The target is 5-formyltetrahydrofolate cyclo-ligase from Thermoplasmata.

Target sequence: MISSGLSKEKLRSELRSMRNRLSTYEVLKRSNDIITTLTSLPSFLNAQVVACYLSFGSEVYTHGLVKAYCGTKDILIPVVDREHRSLQLSHVRDWQELSTGAYGILEPKDAFLRIRDVEEAEMVIVPGIAFDEYGNRIGYGGGYYDSLLARADSLKVALAYDFQVLEHRIPDEPHDVRMDMILTDKRVIRTHE

Starting minibinder sequence: KEYTEAEAEDITGNVYNIMVILAKGLIGGLTEEEEQEVRNNLKKLYDYGVSFEKIKKEMEKIAILTGDYSEEEVEKIKKLLDLFR

Nothing here rests on measurement: every structure and outcome is a prediction.

## Trial 1: I64->V

The swap I64->V, in binder helix 3, scores below the starting design, which remains the parent, the best design so far. Isoleucine rests against target V80 and Y144. Valine is one carbon shorter and may fill that space less well, but the variant has no reliable modelled pose to confirm this.

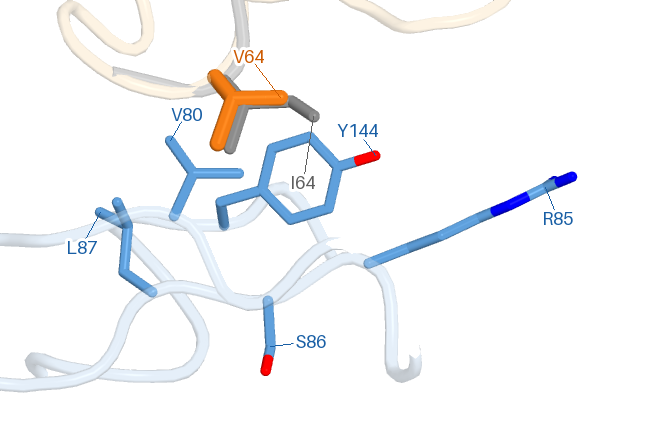
I64->V near target V80 and Y144, with the old side chain gray, the new one orange and target residues blue. Each close-up shows one of several predicted models, with close polar atoms joined by dashes; the discussion ignores those that don't recur across predictions.

## Trial 2: S70->M

S70->M, in the loop after binder helix 3, leaves predicted affinity about unchanged and is not kept. Serine touches target Y140, whereas methionine reaches target R12. Binder L65 and T66 gain contacts while binder Y3 leaves target Y103, so gains and losses may cancel.

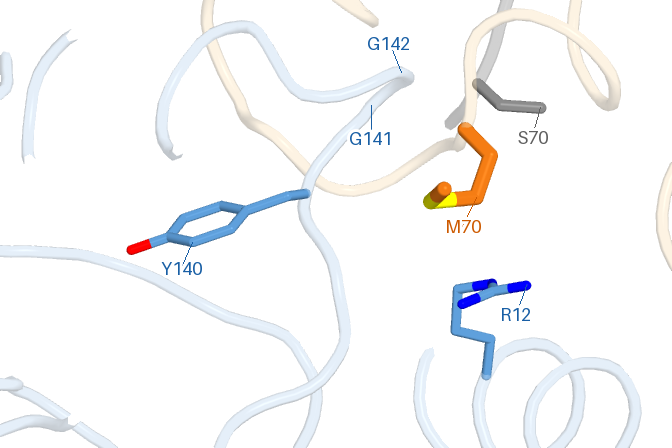
S70->M with target R12 and Y140.

## Trial 3: E5->T

In binder helix 1, E5->T scores level with the parent and is set aside. Glutamate has no steady partner in this model, and threonine only grazes target T100, so little seems to be at stake.

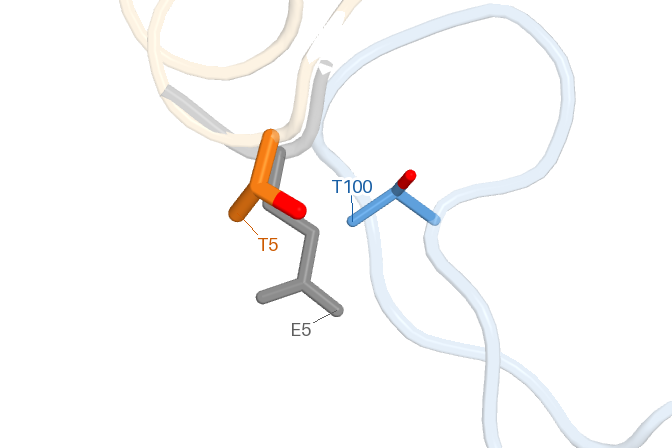
E5->T beside target T100.

## Trial 4: V20->W and I27->E

Together, the helix 1 swaps V20->W and I27->E are disfavored by the calculation. Valine lies against target R16, S17 and N20, and isoleucine against target E9 and K10. Tryptophan may be too bulky, or glutamate may be repelled by target E9. The variant cannot be placed with confidence, and neither swap can be singled out.

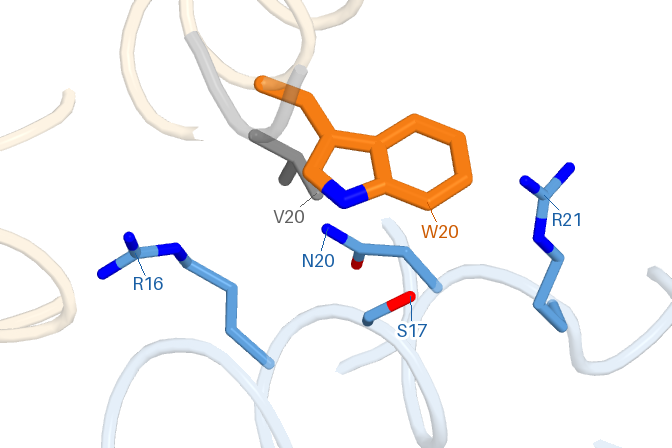
V20->W among target R16, S17 and N20.

## Trial 5: I27->F

I27->F makes no appreciable difference to the prediction, and the parent stands. Phenylalanine keeps the contacts with target E9 and K10 and adds S13. Covering more of this polar target helix apparently brings no net benefit.

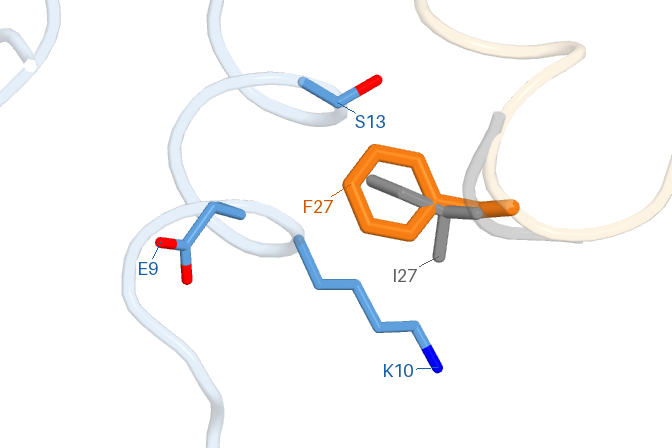
I27->F against target E9, K10 and S13.

## Trial 6: E9->Y

Predicted affinity increases with E9->Y in binder helix 1, and this variant becomes the parent. Glutamate only brushes target G104, while tyrosine settles against T100 and G104. The broad ring probably covers this target loop better, although binder Y3 and K54 lose touch with target Y103.

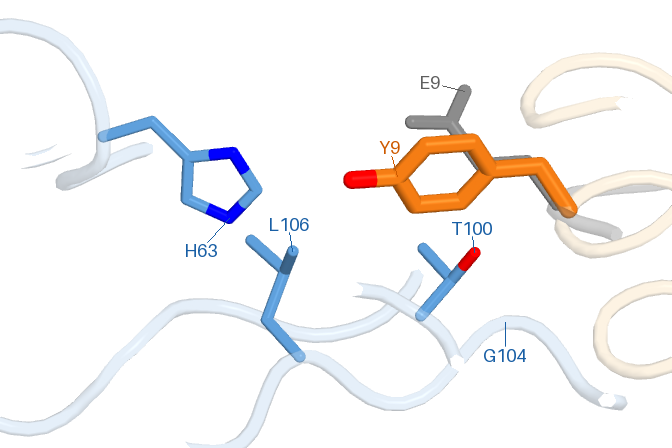
E9->Y near target H63, T100 and G104.

## Trial 7: A8->H and I64->D

Combining A8->H in helix 1 with I64->D in helix 3 is expected to hurt greatly. In the parent, alanine touches target Y103 and shares a backbone hydrogen bond with G104, while isoleucine sits among target V80, R85, L87 and Y144. No dependable pose emerges. Histidine could crowd a close backbone approach, and aspartate would bring charge into a largely nonpolar patch.

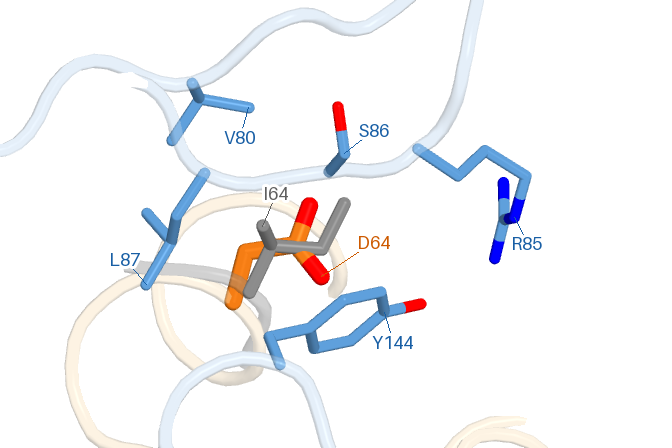
I64->D laid onto the parent's pose, with target V80, R85, L87 and Y144.

## Trial 8: G67->F

G67->F, in the loop after binder helix 3, scores far below the parent. Glycine lightly touches target Y140 and Y145, and the variant's placement is uncertain. The loop may need glycine's backbone freedom, or may lack room for a ring.

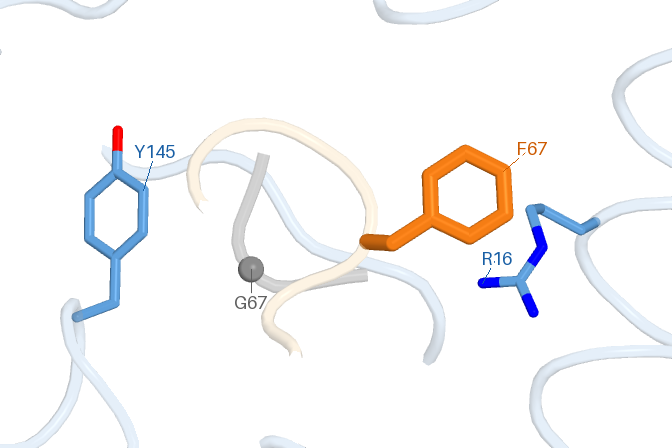
G67->F near target R16 and Y145.

## Trial 9: Y9->N and I11->W

The calculation strongly disfavors Y9->N with I11->W, both in helix 1. Tyrosine covers target T100 and G104, and isoleucine meets target Y103. Asparagine may give up the ring's packing, and tryptophan may crowd the target loop, but no trustworthy model of the complex is available to check either idea.

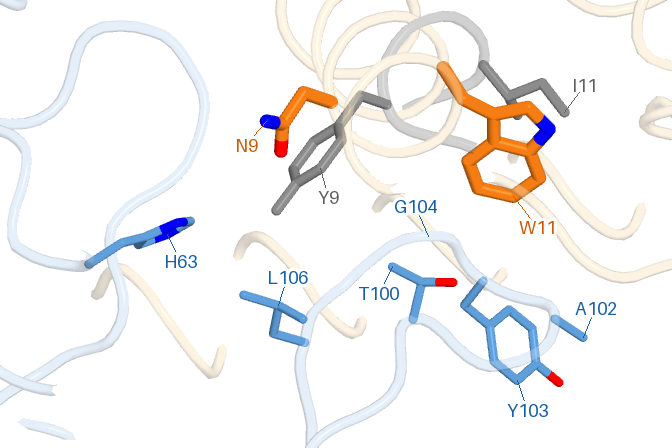
Y9->N and I11->W with target T100, Y103 and G104.

## Trial 10: G28->D and E58->A

With G28->D in helix 1 and E58->A in helix 3, predicted affinity increases sharply, and both enter the parent. Glycine has no steady partner, whereas aspartate forms a salt bridge with target K10. Alanine touches target Y103 as glutamate did, perhaps without the cost of shielding a charge from water. Elsewhere, binder E5 gains a salt bridge to target K67 and a hydrogen bond to W95, while binder A8 loses its hydrogen bond to target G104. The credit belongs to the pair.

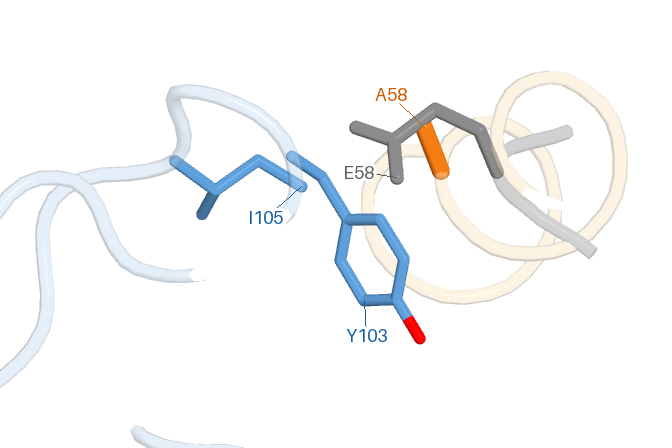
E58->A beside target Y103 and I105.

## Trial 11: K54->E

K54->E, in helix 3, is favored by the calculation and carried forward. Both side chains lie against target Y103, and binder I11 now meets that ring too. The loop may be seated better, but the contacts do not explain why reversing the charge helps.

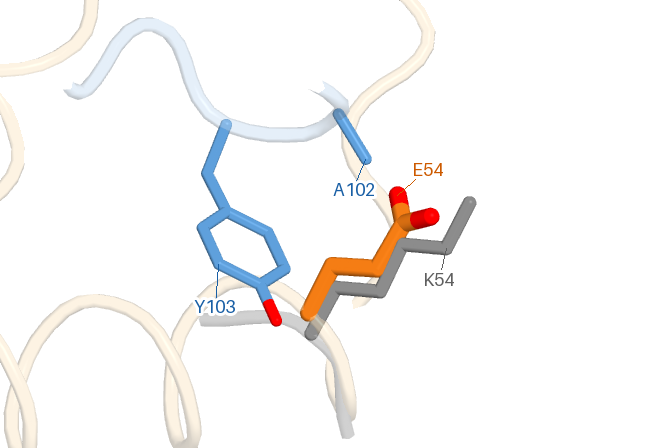
K54->E next to target A102 and Y103.

## Trial 12: A23->I and D28->N

The helix 1 pair A23->I and D28->N scores below the parent. Isoleucine presses on target R16, which alanine only skims, but asparagine loses the salt bridge to target K10. This fits a useful role for the negative charge, although added bulk at binder position 23 could also be responsible.

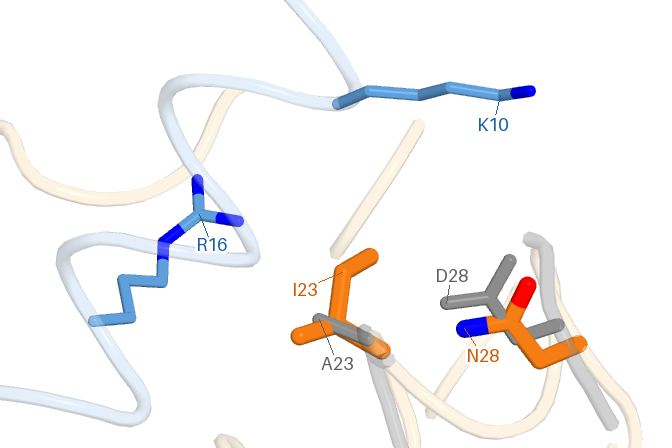
A23->I and D28->N with target R16 and K10.

## Trial 13: A58->M

Predicted affinity decreases with A58->M in helix 3. Methionine keeps target Y103 and reaches I105, yet binder I11 loses Y103 and binder E2 loses its hydrogen bond to target S99. A small side chain here may let the target loop come closer, which would also fit trial 10.

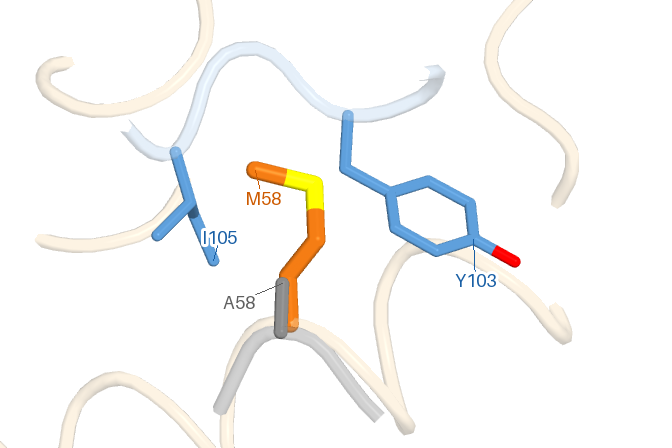
A58->M against target Y103 and I105.

## Trial 14: E54->W

E54->W, in helix 3, is expected to hurt. Tryptophan retains target Y103, leans on A102 and hydrogen-bonds to its backbone. As in trial 13, however, binder E2 parts from target S99 and binder I11 from target Y103, suggesting that the local gain disturbs the wider fit.

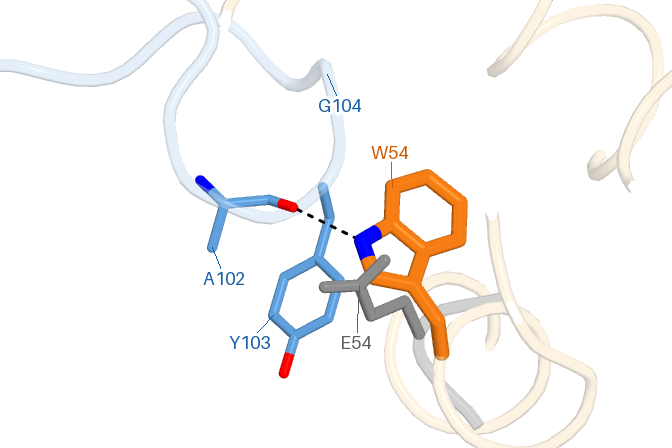
E54->W near target A102, Y103 and G104.

## Trial 15: D68->Y

The binder loop swap D68->Y lowers predicted affinity steeply. Aspartate forms a salt bridge with target R19, and its backbone hydrogen-bonds to target R16. Tyrosine trades these for contacts with target F56, E59 and Y140. The arginine interactions appear to outweigh both the new packing and relief from the like charge of E59.

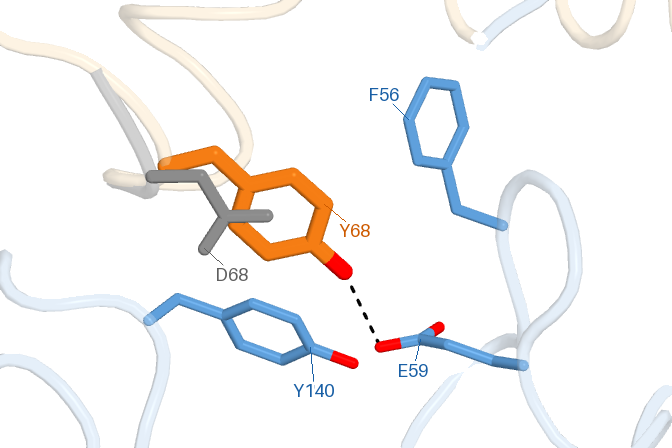
D68->Y with the old binder laid onto the new pose, near target F56, E59 and Y140.

## Trial 16: L65->W

In helix 3, L65->W is heavily disfavored. Leucine nestles among target F56, P78, V79 and V80. Tryptophan keeps F56 and V80 but exchanges the others for target L54 and I105, while binder E2, E5 and A8 lose contacts. The larger ring probably shifts the binder out of its preferred fit.

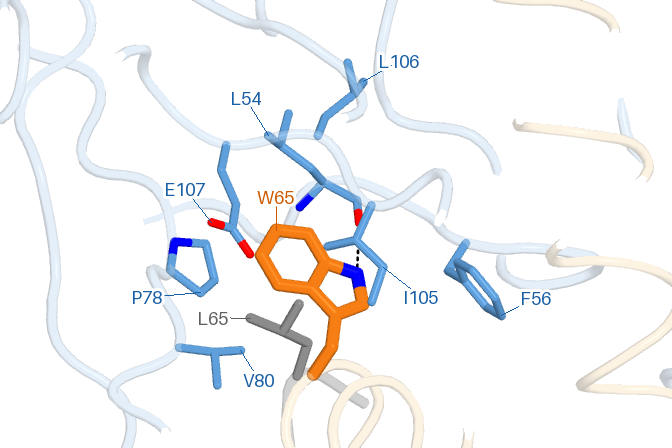
L65->W among target L54, F56, P78, V80 and I105.

## Trial 17: Y3->K and A23->Y

Y3->K in the binder's opening loop, paired with A23->Y in helix 1, scores below the parent. Lysine preserves the backbone hydrogen bond to target T100 and also bonds to the backbone of A102. Where alanine grazed target R16, tyrosine engages target R12 and S13, and binder E73 moves its salt bridge from R16 to R12. That rearrangement may be costly, but neither swap is tested alone.

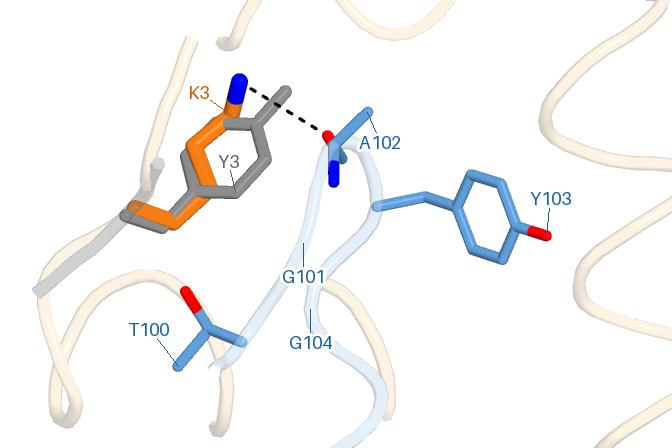
Y3->K beside target T100 and A102.

## The resulting design

The best design is that of trial 11. It carries E9->Y, G28->D, K54->E and E58->A, and scores far above the start.

Final sequence: KEYTEAEAYDITGNVYNIMVILAKGLIDGLTEEEEQEVRNNLKKLYDYGVSFEEIKKAMEKIAILTGDYSEEEVEKIKKLLDLFR

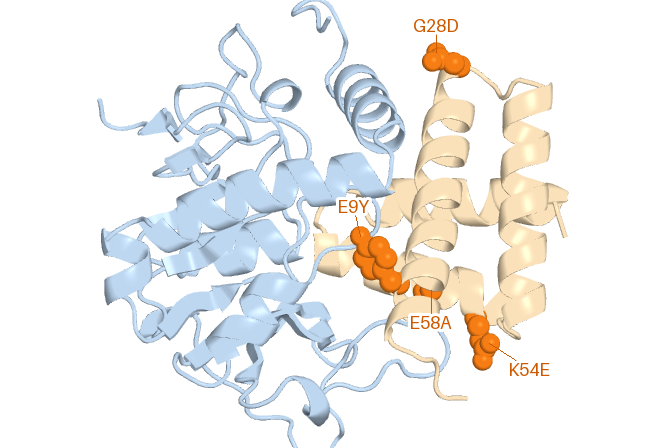
The final complex, with the target pale blue, the binder pale orange and side chains that differ from the start as orange spheres.

## What this target wants

The predictions favor medium-sized aliphatic residues at the nonpolar center: binder L65 against target F56 and P78 to V80, and binder I64 against target V80 and Y144. Enlarging the first or trimming the second is expected to hurt.

Around the target loop bearing Y103, they favor a small alanine at binder position 58 and glutamate at 54. Tyrosine is preferred at binder position 9, although in the final model it has moved to target Y61 and H63 and hydrogen-bonds to the backbone of G57.

Along the target's basic helix, acidic partners appear to suit: binder D68 for target R19, E73 for R16, and D28 for K10. The evidence is most direct for D68, since D28 changes only in paired swaps and E73 is never varied.

The predictions also favor keeping binder G67 and avoiding large rings at binder positions 54, 65, 67 and 68. Bulkier side chains often make new contacts with this target, yet score lower when established ones are lost.